Target, 5-carboxymethyl-2-hydroxymuconate Delta-isomerase from Cohaesibacter: MPHMIITYAREIEDKTDIKALVKSVWDTAEKSGLFTPAAIKSRALPVDAFVTGGTYKPFVHIDAKMFAGRTVEQKQTLIAALRETVSAAVGSGVSVSVEAIDMDKACYTKN

Starting binder, a 79-residue minibinder: GLSPEELQDAANRVAEELEYAFWDSPEALREFYRELEEFLATLPGSQARFIRREVEIQFRRFERARAAGDAAARRRLNQ

Folding the sequences together gives this model.
Amino acid sequence: MPHMIITYAREIEDKTDIKALVKSVWDTAEKSGLFTPAAIKSRALPVDAFVTGGTYKPFVHIDAKMFAGRTVEQKQTLIAALRETVSAAVGSGVSVSVEAIDMDKACYTKN
Amino acid sequence: GLSPEELQDAANRVAEELEYAFWDSPEALREFYRELEEFLATLPGSQARFIRREVEIQFRRFERARAAGDAAARRRLNQ
């Protein structure tokens, strides 16, 4: 743990290298210093069906899942950095949002 | 002792437990170090030193991140 889960409108693939985006998100999480590098997982999930506002603007959203204990300020710094990373990669025509989500360690497991 | 792969896996798992404890509470952090020393006592000295160094590196990274966040929070309150 943590998990950086990128959900994106499929059409973004036309102008954006998704593997590079996934890597850049991983790099941003690593540079935050909040996490153990070996534990950071980053992935992207395309969506084919979506509706956004009246303009049908494509979007990217990140769920940044982590264990509880970090302050609101630390989370705000991270999610702002993630938003900037994605915005730089996809451009101004794409709606970008990021949410930090605390998880309970007692309800998490891995090998 | 551990194989090289097992040693790296152990170091990674210990670092993850440090991360959890570091952000949770001072009590969790104290317990982490107690458990760490018990675990390291089961290993050859060279392997114990390797893991202890990795823990120190990660601890300092978390400390720097905490300090940076505290400074940012202080600036917000002063605005």

The site centred on the target's stretch from E30 to A39, where the loop G33–T36 runs between helical residues. Nearby lay the target's N-terminus, F67 on a strand, R70 in a loop, a helix carrying E73 and Q74, and the loop lysines K105 and K110. All structures and binding effects described here were computed, not observed in experiments.

The starting binder used its first and third helices. From helix 1, N12 rested on target A38, the backbone of A15 hydrogen-bonded to T36, and E16, E17 and E19 formed salt bridges with K110, K105 and R70, respectively. Binder Y20 lay against target F67 and K105, and binder W23 against L34, G69, R70 and Q74. From helix 3, R61 paired with target E30, F62 covered L34 and F35, and A65 and A73 met G33 and E73. Each variant was made from the incumbent, the best design up to that point, and compared with it.

The E16A/E19G mutant was predicted to bind the target less avidly than the incumbent. Binder E16 had lain against target T36 and A39 while pairing with K110, and E19 had engaged F35, T36 and R70. Alanine and glycine lack both the reach and the charge for those contacts, and glycine also tends to weaken a helix. The variant could not be placed reliably on the target, and neither mutation could be blamed separately.

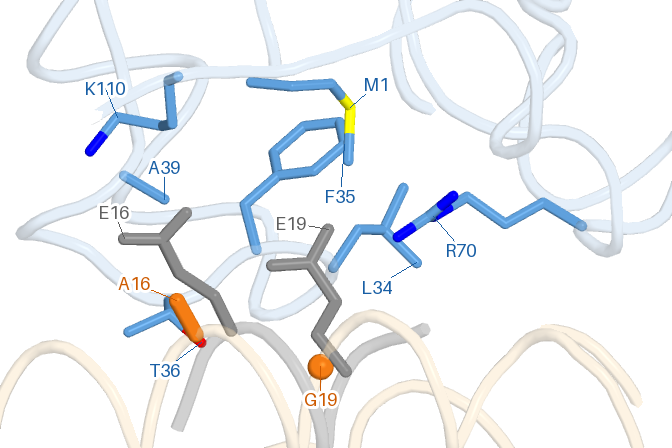
E16A/E19G near target F35, T36, A39, R70 and K110, with old side chains in gray, new ones in orange and target residues in blue. These views use one predicted model apiece and draw its polar contacts as dashes; the text follows the consensus of the predictions, so the two can differ.

Summary for Y20E: a neutral change in predicted binding. The glutamate kept the tyrosine's contact with target F67 but lost that with K105, while binder R61 gained a contact with P37. The aromatic ring appeared replaceable, perhaps because a negative charge near the lysine made up for the lost packing. The starting design remained the incumbent.

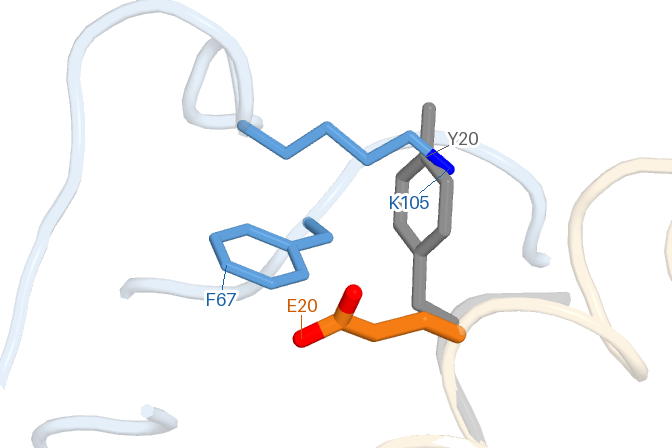
Y20E beside target F67 and K105.

In the E16N variant, predicted recognition of the target was poorer than in the incumbent. No dependable bound arrangement emerged. Asparagine is shorter than glutamate and uncharged, so it could not have kept the salt bridge to target K110 and may have fallen short of T36 and A39.

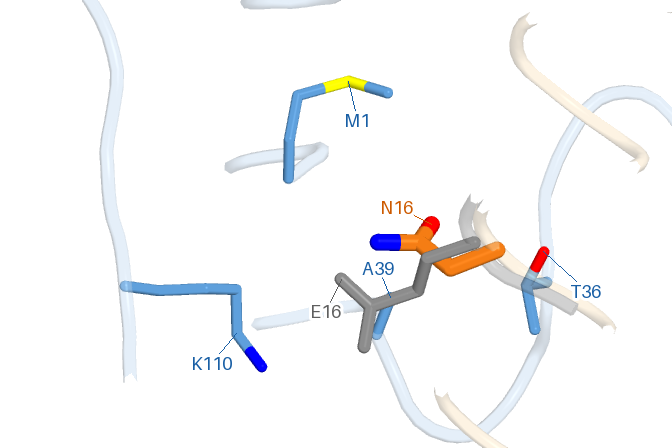
E16N with target T36, A39 and K110.

With E16F in the binder, the complex was expected to be much less stable. Its geometry was again uncertain. Phenylalanine offered ample nonpolar surface but no charge to answer target K110, which suggested that bulk could not stand in for the carboxylate.

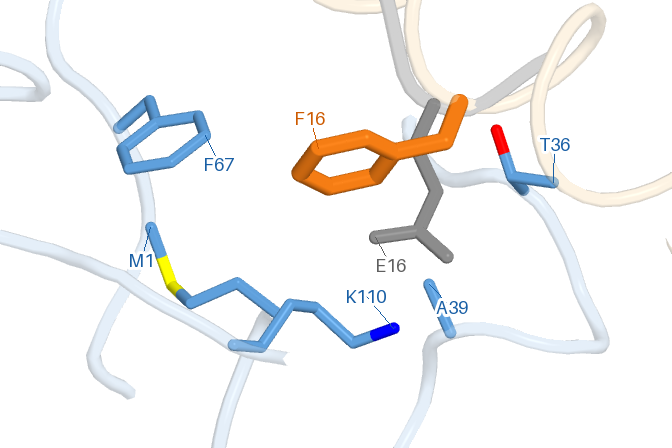
E16F among target T36, A39, F67 and K110.

As a result of E16Q/R66A, a great deal of predicted affinity was lost. Binder R66, on helix 3, had only grazed target Q74, while glutamine kept the length of E16 without its charge. The variant had no trustworthy docked position. The result fitted a need for an acid at 16, although a contribution from R66A could not be excluded.

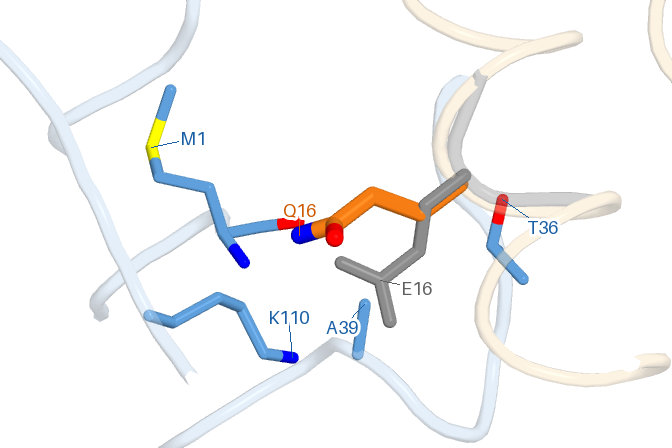
E16Q near target T36, A39 and K110, with the variant overlaid on the incumbent's pose.

For the E17F/F62W variant, computed affinity fell sharply. One mutation removed the acid that paired with target K105, and the other enlarged the ring lying on L34 and F35. Lost charge pairing and crowding at the loop were both plausible causes, but the modelled complex was too uncertain to tell them apart.

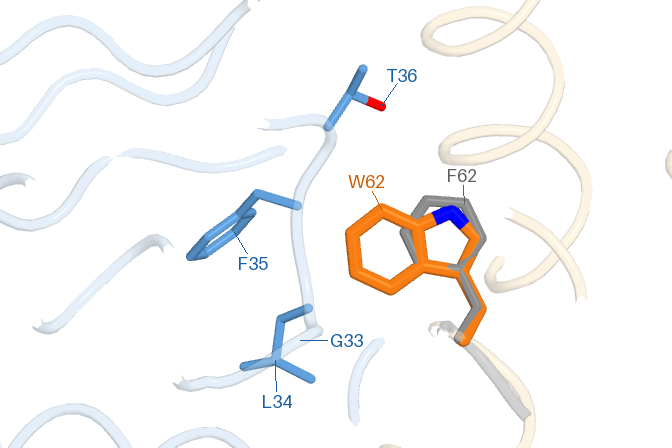
F62W at target G33, L34, F35 and T36, with the variant superimposed on the incumbent's pose.

The E19Q mutant was predicted to bind more avidly than the incumbent. Glutamine gave up the salt bridge to target R70 and the side-chain hydrogen bond to T36, but stayed against F35, kept the bond to the T36 backbone, and added packing and a backbone hydrogen bond at M1. Binder E16 and Y20 also reached M1, while E16 left T36 and W23 left target G69. An amide can donate as well as accept hydrogen bonds and is cheaper to bury than a carboxylate, which probably suited this spot among backbone groups. E19Q was carried forward.

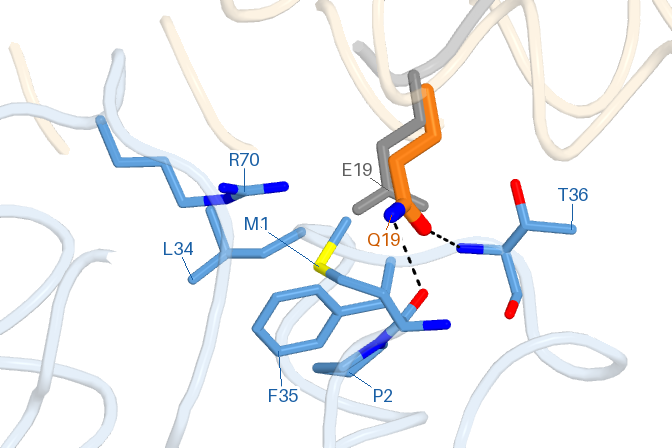
E19Q with target M1, F35, T36 and R70.

Summary for E16Y/F62L: a large predicted setback. In the incumbent, E16 bonded to the backbone of target M1, lay on A39 and paired with K110, while F62 covered L34 and F35. No convincing complex was obtained with the new residues. The outcome matched the earlier losses of E16, leaving the effect of leucine at 62 unresolved.

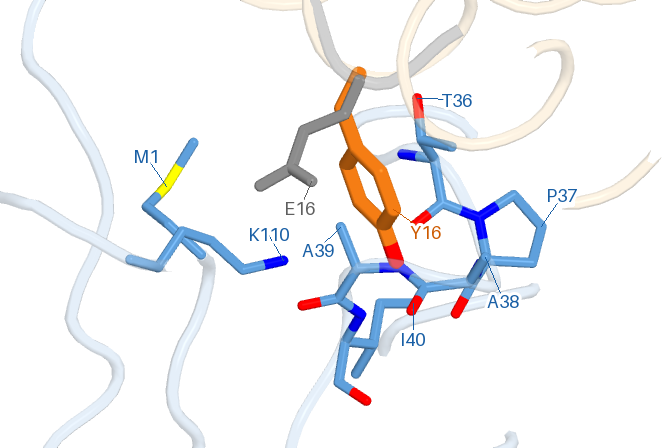
E16Y near target M1, A39 and K110, with the variant laid onto the incumbent's pose.

In the G69Y variant, predicted recognition of the target was greatly improved. The binder's G69, on helix 3, had scarcely reached target E73. Tyrosine packed against L34, Q74 and T77 and hydrogen-bonded to the backbone of S32. Elsewhere, binder Y20 gained a hydrogen bond to M1 and Q19 lost its packing there. The ring apparently filled unused space between the target's loop and helix, with a hydroxyl suited to the polar backbone at its edge. The new incumbent carried E19Q/G69Y.

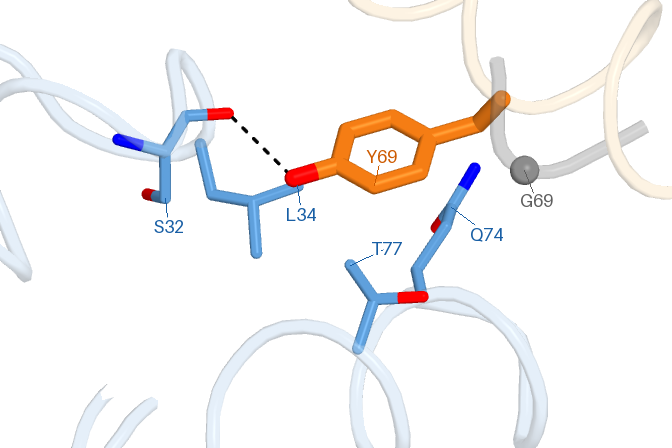
G69Y with target S32, L34, Q74 and T77.

Once the binder acquired Y20G, the modelled complex was less stable. The tyrosine's packing on target M1, F67 and K105 disappeared, along with its hydrogen bond to M1. The glycine backbone bonded to K105, binder D24 paired with that lysine, and Q19 regained its packing on M1, but these did not compensate. Leaving F67 uncovered and loosening helix 1 were the likely costs.

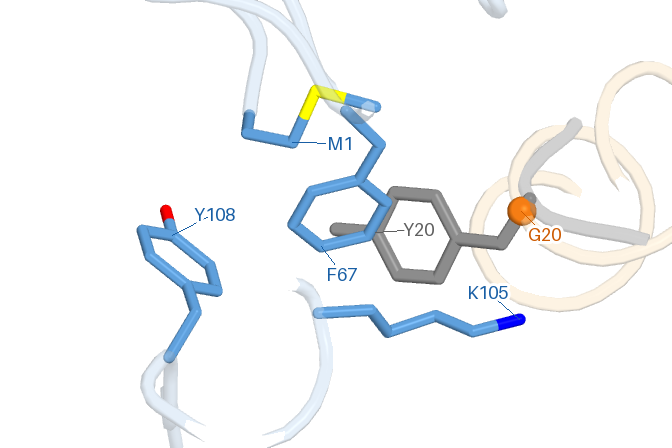
Y20G near target M1, F67 and K105.

As a result of L77Q, predicted affinity was neither gained nor lost. Neither leucine nor glutamine at this helix 3 position made a lasting contact with the target, so the change in polarity probably had little to act on. It was not kept.

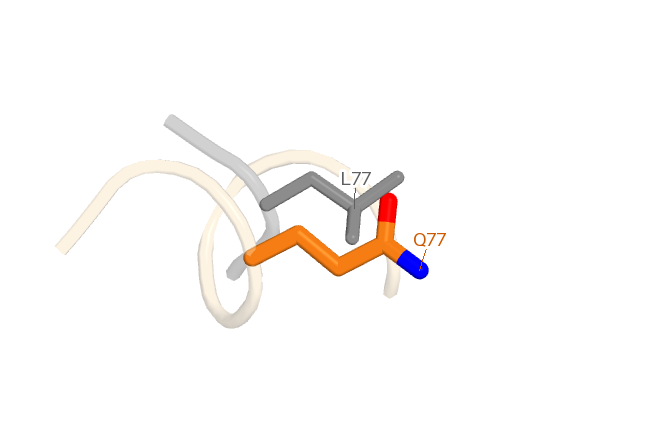
L77Q, with no target residue close enough to be drawn.

For the A15L/F62Y variant, computed affinity fell. Binder L15 kept the backbone hydrogen bond to target T36 and added packing there. Y62 retained the phenylalanine's contacts with G33 and F35, touched L34 and hydrogen-bonded to T36. However, binder E16 lost its hydrogen bond to M1, and Y20 came away from M1 altogether. The gains around T36 may have come at the expense of the fit at the N-terminus, though this variant did not show which mutation was responsible.

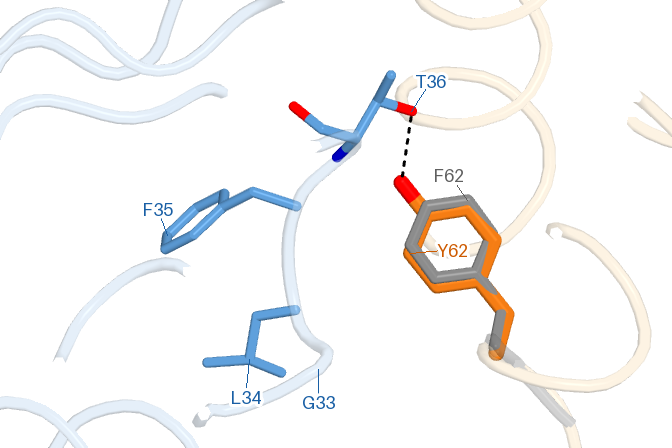
F62Y with target G33, L34, F35 and T36.

The Y20D mutant was expected to bind about as well as the incumbent. Aspartate stayed on target F67 but lost the tyrosine's contacts with M1 and K105, while binder Q19 picked up packing on M1 and T36. As with glutamate, an acid seemed an even trade for the ring. The incumbent was unchanged.

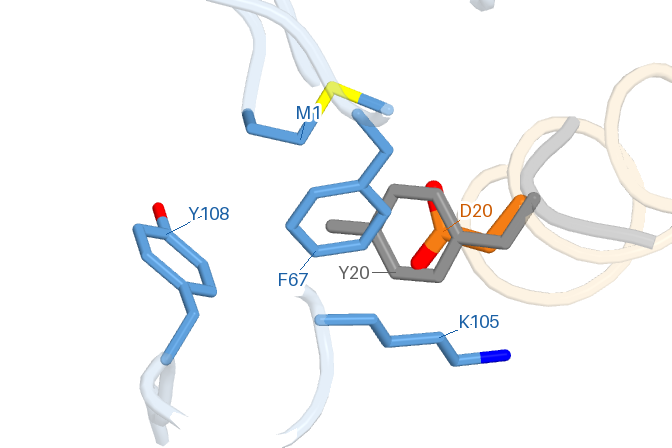
Y20D near target M1, F67 and K105.

Summary for A15L/Y20D: a predicted improvement. Binder D20 lay on target F67 and bonded through its backbone to K105, and L15 kept the backbone bond to T36. Binder Q19 gained packing on T36, and R61 lost its hydrogen bond to the E30 backbone. Since Y20D alone had been neutral, leucine appeared to supply the benefit, at least alongside D20. It showed no new contact of its own to explain this, and may have steadied helix 1 or its neighbours. Both mutations joined the incumbent.

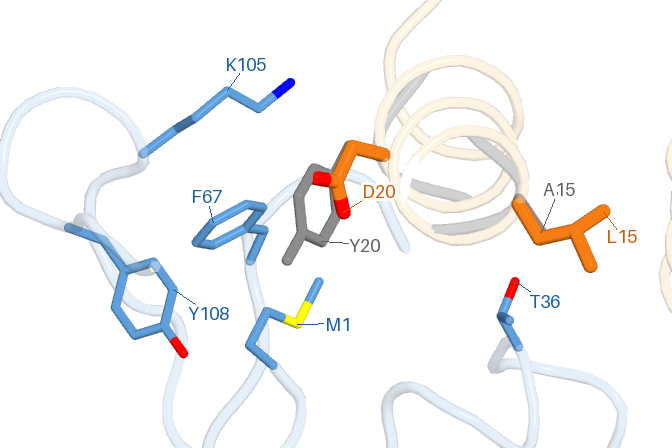
A15L/Y20D with target M1, T36, F67 and K105.

In the Y69G variant, predicted recognition was far poorer than in the incumbent. The reversion removed the hydrogen bond to target S32 and the packing on L34 and T77, leaving only a glancing contact with Q74. Binder R61 regained its bond to the E30 backbone and F62 its contact with L34, to little avail. This supported reading the tyrosine as a major anchor.

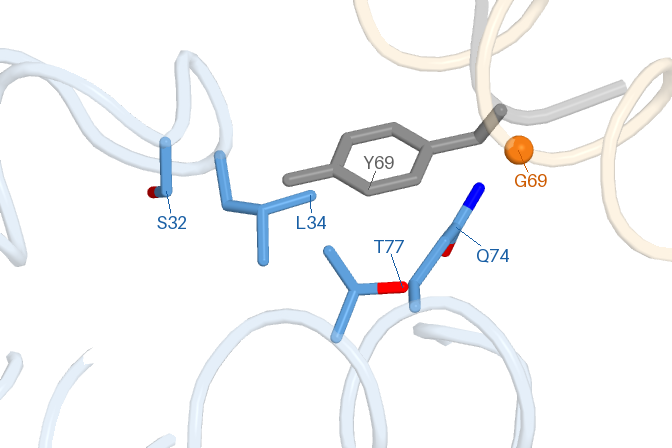
Y69G with target S32, L34, Q74 and T77.

With L15G in the binder, the complex was predicted to be less stable. The backbone hydrogen bond to target T36 survived, but binder Q19 no longer packed on that threonine. Glycine favors helices less than alanine or leucine and offers neighbours no support, so the loss was plausibly indirect. L15 stayed.

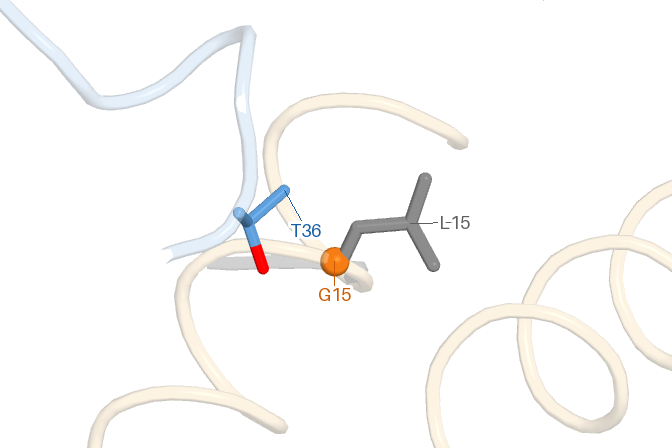
L15G beside target T36.

As a result of R61N, predicted affinity was essentially unchanged. The arginine's salt bridge to target E30 vanished, and asparagine found no steady partner. That ion pair evidently added little, as is common when water competes for both charges. The incumbent kept R61.

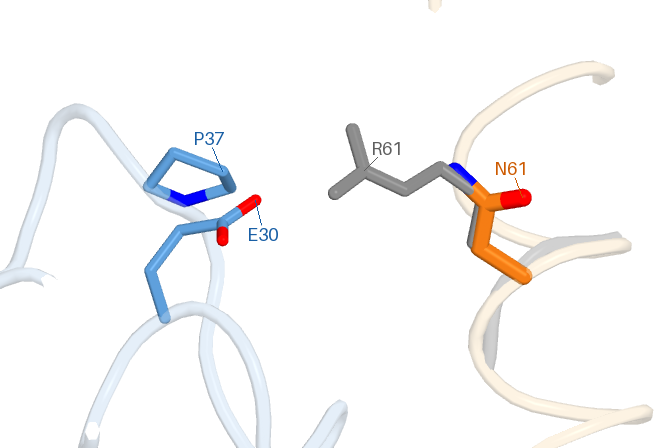
R61N near target E30 and P37.

For the D20Q variant, computed affinity fell steeply. Glutamine still touched target F67, but the backbone hydrogen bond to K105 was gone. Binder F62 gained contact with L34, and R61 lost its salt bridge to E30. These changes hardly explained the size of the drop, since R61N had been neutral and Y20D had been tolerated without the K105 bond. Losing the negative charge near K105, with no aromatic ring to compensate, was a possible cause.

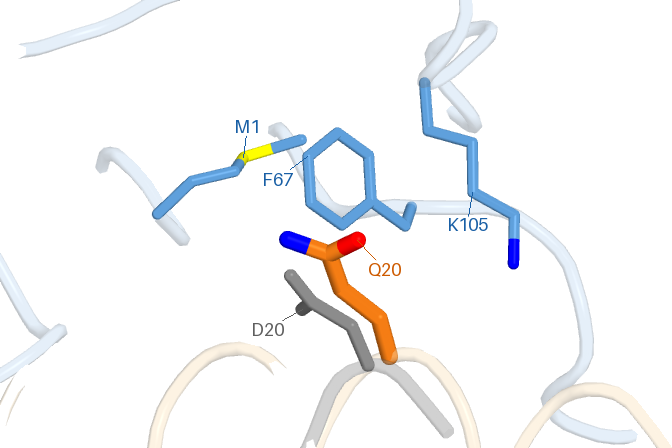
D20Q near target M1, F67 and K105.

The best design overall was A15L/E19Q/Y20D/G69Y, predicted to bind far better than the start and with a confidently modelled interface: GLSPEELQDAANRVLEELQDAFWDSPEALREFYRELEEFLATLPGSQARFIRREVEIQFRRFERARAAYDAAARRRLNQ

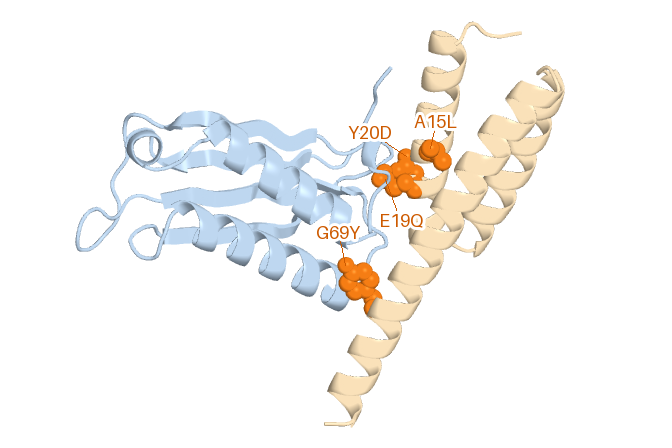
The final complex, with the target in pale blue, the binder in pale orange and side chains that differ from the start as orange spheres.

The predictions favored a binder that held the target's S32–T36 segment with both helices. On helix 3, the clearest preference was tyrosine at 69, packed on target L34, Q74 and T77 and bonded to the S32 backbone. On helix 1, they favored glutamate at 16 opposite K110, a neutral glutamine at 19 bonded to the M1 and T36 backbones, and leucine at 15 together with aspartate at 20, next to F67 and K105. Tyrosine and glutamate were also tolerated at 20 in earlier backgrounds. Binder W23 and F62 supplied aromatic packing along the loop, although W23 was never varied and F62 was changed only alongside other mutations, always for the worse. Binder positions 61 and 77 accepted neutral polar residues. The predictions argued against replacing E16 with an uncharged residue, against glutamine at 20, and against glycine at 15, 20 or 69.